Point mutations in a minibinder against an I36 family peptidase inhibitor

The target was a protein of peptidase inhibitor family I36 from Actinomycetes, possibly a single domain of it.

Target sequence: MTTTRKEAPRRRLGRLALVSGAALTLFAALPMSSAYADASGTFYYESATAGSQQIVDPPLHQCTLLYHATGASNQTNATARVYFDANCEREWGTLQPGQYSNNFGSKLYSVKFGS

The binder was a helical minibinder of 83 residues.

Starting design: DDEEEARLILQFAQPMFQIFLRALKSRKGAEKAIKDLQELYQDFQKQFRRARKKGYSVKELLRMAPQFVQLMFSILQRFLRSQ

Computed backbone of the complex, before any changes:
């Protein structure tokens, strides 16, 4: 797995990972018995509107909302395809496991894991 | 059958949104946060409705709700911390 460096300090990824504990308390994990498995790990992103966000063990192959995402770090075991629209229709590009982008150059609105 | 359950998910999302909206409207200087919350809700509704049209199962649709709730909470918390 290759981490593409454009420096965010990887050891300081904690700033991106320090989503407030309050956000985590609203995400009581529901048992997810679905047709799709989950990726393992965490997708971190910065939202221009909502601050630092994380998506833990995101579903594979299912379009997942991002809100005003300006940069992200894919610390999951699956490829993350990131999109300009909220419906996974207009692809920006991909982040391989371990890859990050500090600035997408635009606000992005959805992500899908697994390729 | 699945159509009815998908409708119920949206029916629960609307009062959740109204709770956060009411909390912001009670505060001075919340105009941007209110706009952001409204835009988020509109994006969730669009994503949800398109997922229904694409034939997502109820289980797949239910997985859309946690991110929506987390984002609403983050908007509220970010505003409250800025007070």
């Amino acid at each position: 797995m290759t981490t593409t460096r454009k420096e965010a300090p990887r050891r300081r990824l904690g700033r991106l990972a320090l989503v407030s504990g309050a956000a985590l308390t609203l995400f009581a994990a529901l048992p997810m018995s679905s047709a799709y498995a989950d990726a393992s790990g965490t997708f971190y992103y910065e939202s221009a509107t909502a601050g630092s966000q994380q998506i833990v063990d995101p579903p594979l192959h299912q379009c997942t909302l991002l809100y005003h995402a300006t940069g992200a770090s894919n610390q999951t075991n699956a490829t993350a395809r990131v999109y300009f629209d909220a419906n996974c229709e207009r692809e920006w590009g991909t982040l391989q496991p371990g890859q990050y982008s500090n600035n997408f150059g635009s606000k992005l609105y959805s992500v899908k894991f697994g390729s | 059958d699945d159509e009815e359950e998908a409708r119920l998910i949206l029916q629960f999302a609307q009062p959740m949104f109204q709770i956060f909206l009411r909390a912001l409207k009670s505060r001075k200087g919340a105009e941007k946060a209110i706009k952001d919350l409204q835009e988020l809700y509109q994006d969730f509704q669009k994503q949800f409705r398109r997922a229904r049209k694409k034939g997502y199962s109820v289980k797949e649709l239910l997985r859309m709700a946690p991110q929506f709730v987390q984002l609403m909470f983050s908007i509220l918390q970010r505003f409250l911390r800025s007070q």

The site combined target strand residues, including Y45, Q53 to I55 and Y109, with loops that included A48 to G51, Q62 to H68 and A86 to E89. The binder faced it with its second and third helices and the loop between them. Nothing was measured in a lab: all structures were predicted, and each mutation was judged by how its computed interface scored.

Variant 1. Q67T scored below the starting design. Binder Q67, on helix 3, had rested against target I55, whereas the threonine variant could not be placed on the target with confidence. Threonine is shorter than glutamine and branches next to the backbone, so it may have lacked the reach and suited the helix less well.

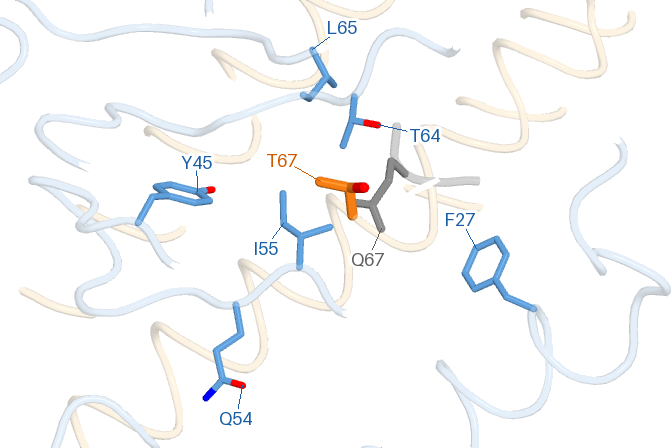
Q67T (old side chain gray, new one orange) is shown with target F27, Y45, Q54, I55, T64 and L65 in blue. Throughout, dashed lines are the polar contacts of just the one model drawn; some don't hold up in repeat predictions, and the text doesn't count them.

Variant 2. V69R was predicted to weaken binding greatly. Binder V69, on helix 3, had touched target L26, in a hydrophobic stretch near the N-terminus. With arginine there was no reliable binding pose. A long, charged side chain was plausibly a poor replacement for a small nonpolar one in these surroundings.

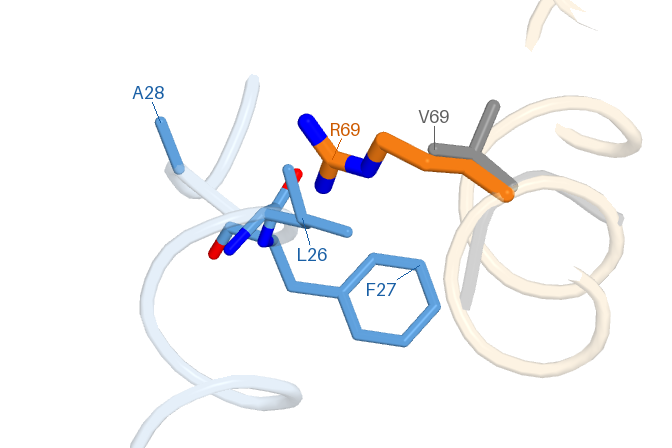
V69R is overlaid on the earlier design's pose, near target L26, F27 and A28.

Variant 3. With Q47H, the design scored below the starting one. Binder Q47, on helix 2, had lain against target L65 and hydrogen-bonded to the backbone of target A86. The histidine variant's placement was uncertain, so its contacts could not be read. A rigid ring may have fitted less easily between these two loops than a flexible chain.

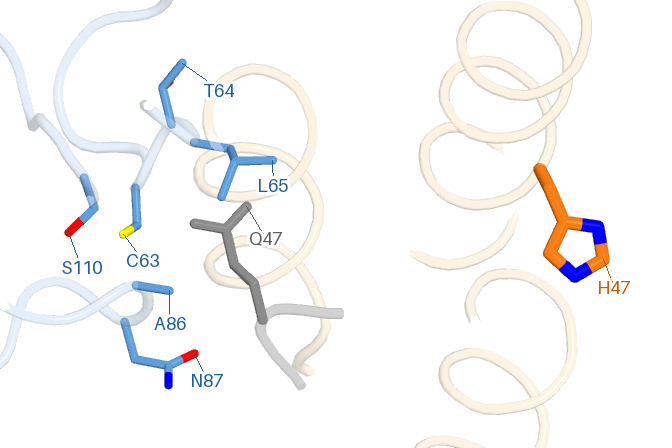
Q47H is superposed on the earlier design's pose, with target C63, T64, L65, A86, N87 and S110.

Variant 4. L71M was predicted to weaken binding. Binder L71, on helix 3, had sat against target Q53 and Y67, and the methionine variant gave no dependable complex. Both side chains are nonpolar and similar in volume, which suggested that leucine's forked shape mattered as well as its hydrophobicity.

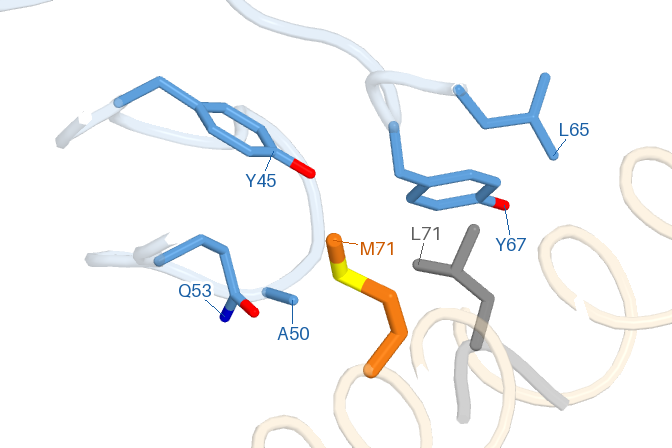
L71M is shown among target Y45, A50, Q53, L65 and Y67.

Variant 5. E60M scored far below the starting design. Binder E60, early in helix 3, had leaned on target Q62 and formed a hydrogen bond to it through its own backbone. Methionine could in principle have kept that bond, yet the variant had no well-defined pose. The position may have needed a polar side chain.

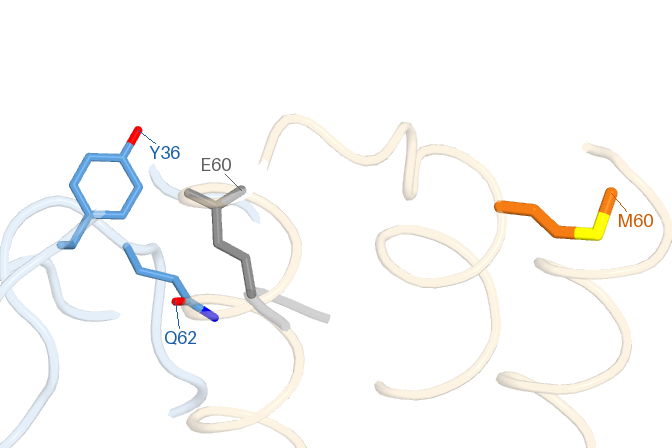
E60M is laid onto the earlier design's pose, beside target Y36 and Q62.

Variant 6. R78T scored below the starting design. Binder R78, late in helix 3, had hydrogen-bonded to the backbone of target A48 and T49 while lying across T49 and A50. Threonine only grazed A50, and the binder shifted. Arginine's length and hydrogen-bond donors suit the exposed carbonyls of a loop, and threonine was probably too short to reach them.

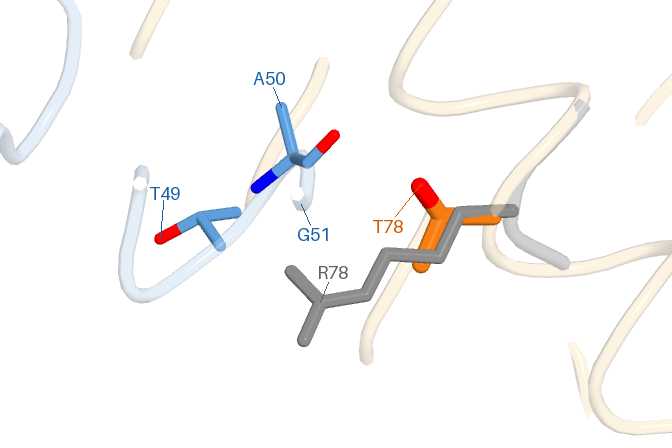
R78T is shown near target T49, A50 and G51, with the old binder overlaid on the new pose.

Variant 7. D43N was predicted to strengthen binding greatly. Binder D43, on helix 2, had made only glancing contact with target L65, Y67 and Y109. Asparagine settled against target A86, the pose shifted, and binder D36 gained a packing contact with target Y67. Asparagine has nearly the shape of aspartate without its charge, so the gain may have come from no longer holding a carboxylate beside a largely nonpolar patch. D43N was carried forward as the best design so far.

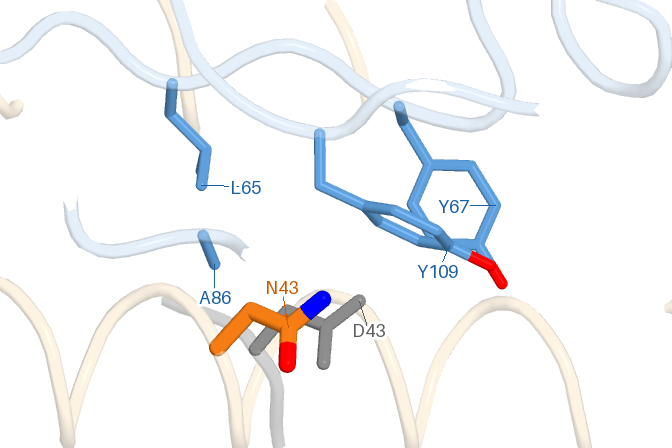
D43N is shown with target L65, Y67, A86 and Y109.

Variant 8. Q47A scored far below the best design so far. In that design, binder Q47 touched target C63 and L65, hydrogen-bonded to the backbone of target A86, and bonded through its own backbone to target N87. Alanine kept only the bond to N87. The side chain thus appeared to supply much of this position's value, although this variant could not separate packing from hydrogen bonding.

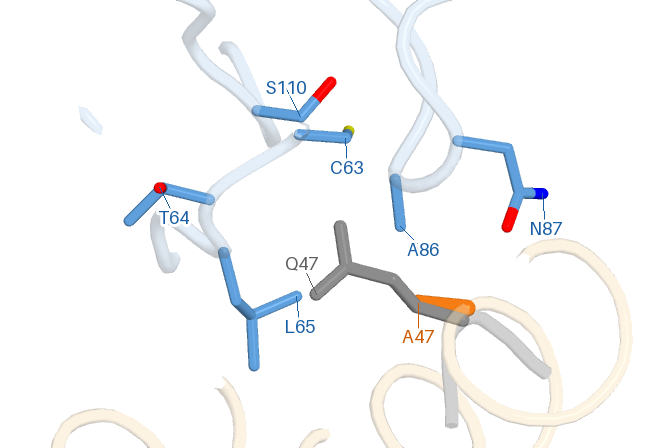
Q47A is shown among target C63, T64, L65, A86, N87 and S110.

Variant 9. For Q70K, the prediction was much weaker binding than for the best design so far. Binder Q70, on helix 3, had hydrogen-bonded to target Q53 and to the backbone of target Q54. Lysine kept only the bond to Q54, the binder moved, and binder D36 lost its packing against target Y67. An amide can both donate and accept hydrogen bonds while lysine's amine can only donate, which may explain why only glutamine held both partners.

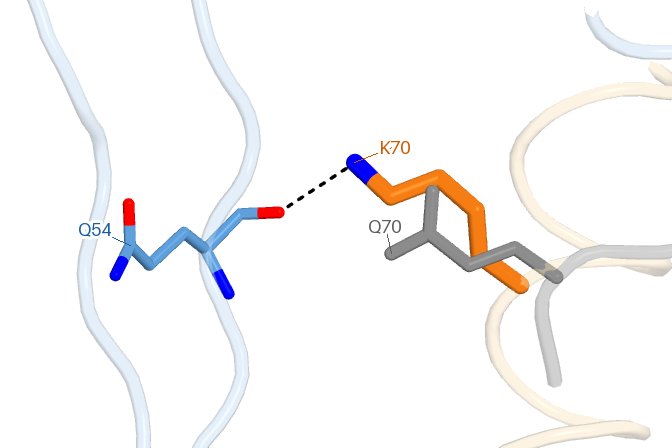
Q70K is shown beside target Q54, with the old binder superposed on the new pose.

Variant 10. L71I scored far below the best design so far. Binder L71 had by then been nestled against target L66 as well as Q53 and Y67, but the isoleucine variant could not be docked convincingly. Isoleucine has the same atoms as leucine and branches one carbon nearer the backbone. As with methionine, the result pointed to a need for a particular shape.

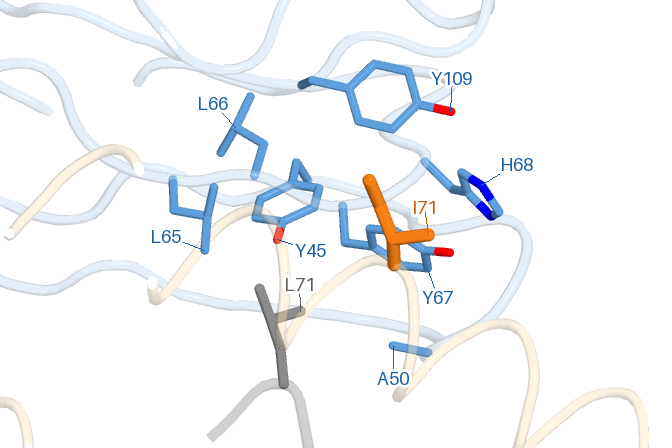
L71I is overlaid on the earlier design's pose, with target Y45, A50, L65, L66, Y67, H68 and Y109.

Variant 11. E60Q scored above the best design so far. Binder Q60 kept the backbone hydrogen bond to target Q62 but rested against target Y36 instead of Q62. Further along helix 3, binder Q67 gained a hydrogen bond to the backbone of target L65. Losing a negative charge may have helped in a region that also held target D38, and unlike methionine, glutamine did so while staying polar. The best design so far now carried D43N+E60Q.

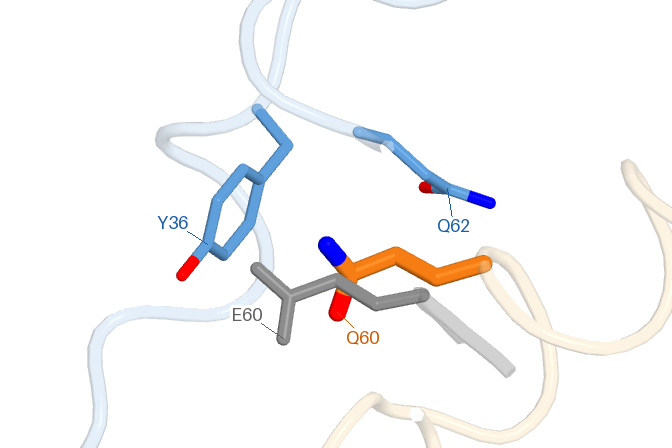
E60Q is shown next to target Y36 and Q62.

Variant 12. I75E was predicted to weaken binding relative to the best design so far. Binder I75, on helix 3, had touched target T49 and Y67. Glutamate kept both contacts and added a hydrogen bond to Y67, but helix 2 gave up ground. Binder E39 lost its hydrogen bond and packing with Y67, and binder D36 traded its packing against Y67 for target H68. The new carboxylate may have competed with these two acidic residues for the same tyrosine.

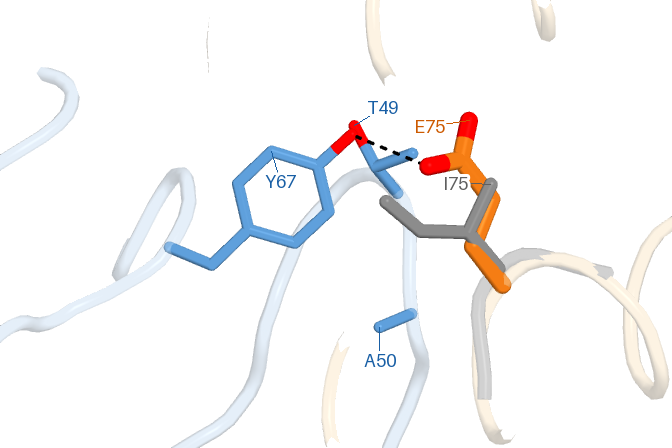
I75E is shown with target T49, A50 and Y67, with the old binder laid onto the new pose.

Variant 13. Q47M scored about level with the best design so far and was not kept. Binder M47 retained the contacts with target C63 and L65 and added T64, but gave up the hydrogen bond to target A86. Binder Q67 also lost its bond to the backbone of target L65. Extra packing may have offset these losses. Together with the histidine and alanine results, this suggested that a long, flexible side chain mattered more here than the amide itself.

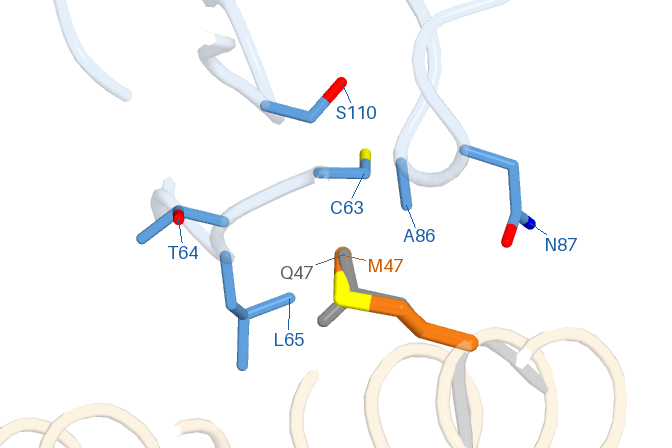
Q47M is shown among target C63, T64, L65, A86, N87 and S110, with the old binder overlaid on the new pose.

Variant 14. L71F scored far below the best design so far. Binder L71 had fitted against target Q53, L66 and Y67, while the phenylalanine variant's position on the target was unresolved. An aromatic ring might have paired with a tyrosine, but it was probably too large and stiff for this space.

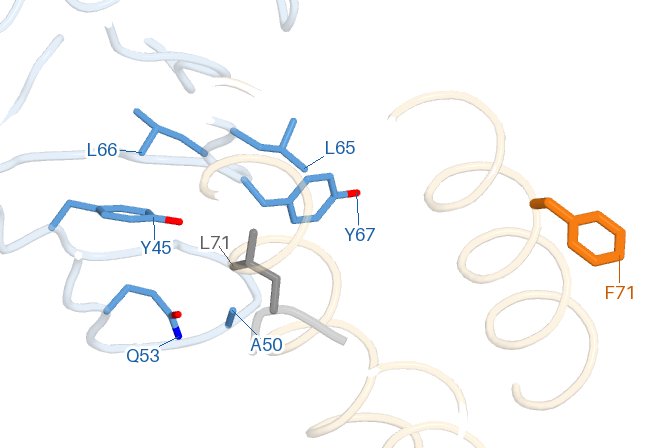
L71F is superposed on the earlier design's pose, with target Y45, A50, Q53, L65, L66 and Y67.

Variant 15. L71S was predicted to bind much more weakly than the best design so far. No trustworthy pose emerged once binder L71 was no longer there to meet target Q53, L66 and Y67. Small, polar serine would likely have left that space unfilled. Leucine had thus outscored smaller, larger and similarly sized replacements.

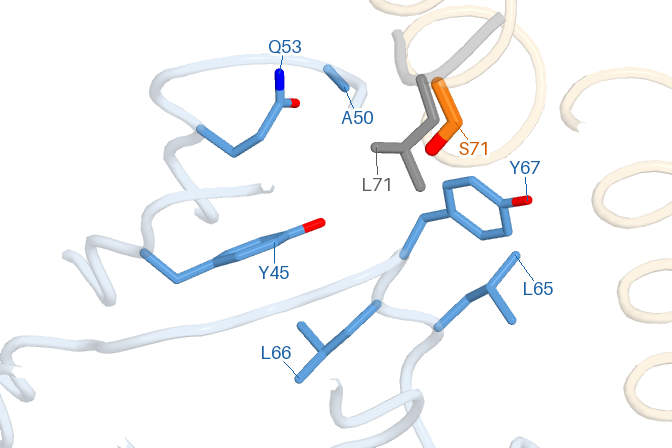
L71S is laid onto the earlier design's pose, among target Y45, A50, Q53, L65, L66 and Y67.

Variant 16. Q60L scored far below the best design so far. Binder Q60 had rested against target Y36, with its backbone bonded to target Q62, and the leucine variant yielded no clear binding mode. This echoed the methionine result and suggested that removing the charge here helped only if the side chain stayed polar.

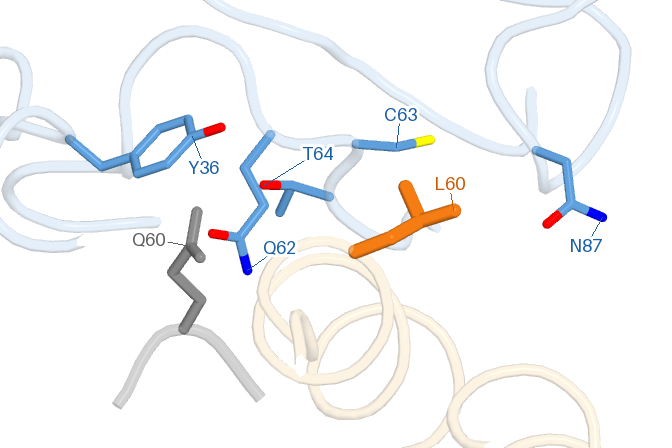
Q60L is overlaid on the earlier design's pose, near target Y36, Q62, C63, T64 and N87.

The best design overall was D43N+E60Q, in which two acids had become their matching amides. It scored far above the starting design, and its interface was predicted with confidence.

Final design: DDEEEARLILQFAQPMFQIFLRALKSRKGAEKAIKDLQELYQNFQKQFRRARKKGYSVKQLLRMAPQFVQLMFSILQRFLRSQ

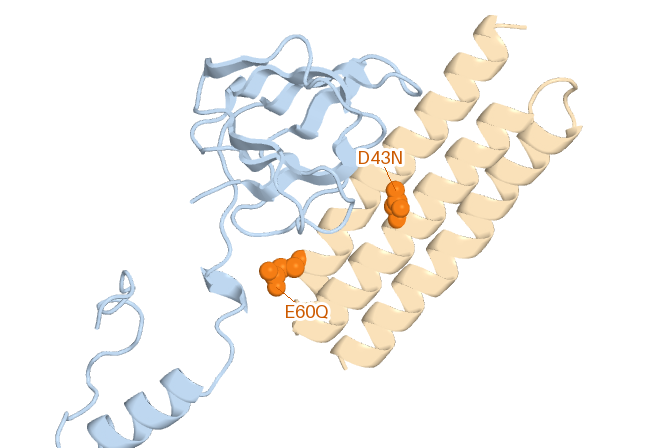
The whole final complex is shown with the target in pale blue, the binder in pale orange and the side chains of D43N+E60Q as orange spheres.

The predictions favored a binder that surrounded target L65 to Y67 with both helices. Binder D36, E39 and L40 met this segment from helix 2, and binder Q67, L71 and I75 met it from helix 3. Position 71 called for leucine specifically, and position 75 did better with isoleucine than with an acid. Position 47 needed a long, flexible side chain, either glutamine or methionine, to lie along target C63 and L65.

Elsewhere, the predictions favored neutral amides: asparagine at binder position 43 beside target A86, and glutamine at 60 beside target Y36, at 67 near target Y45 and L65, and at 70 against target Q53 and Q54. Arginine at binder position 78 reached the backbone of target T49. Binder R50 and R63 formed salt bridges with target E89 and D38, although neither was tested by mutation.

The choices the predictions disfavored were acids at binder positions 43, 60 and 75, nonpolar side chains at 60, and positive charges at 69 and 70. They also weighed against short side chains at 47, 67 and 78, a histidine ring at 47, and every replacement tried for L71.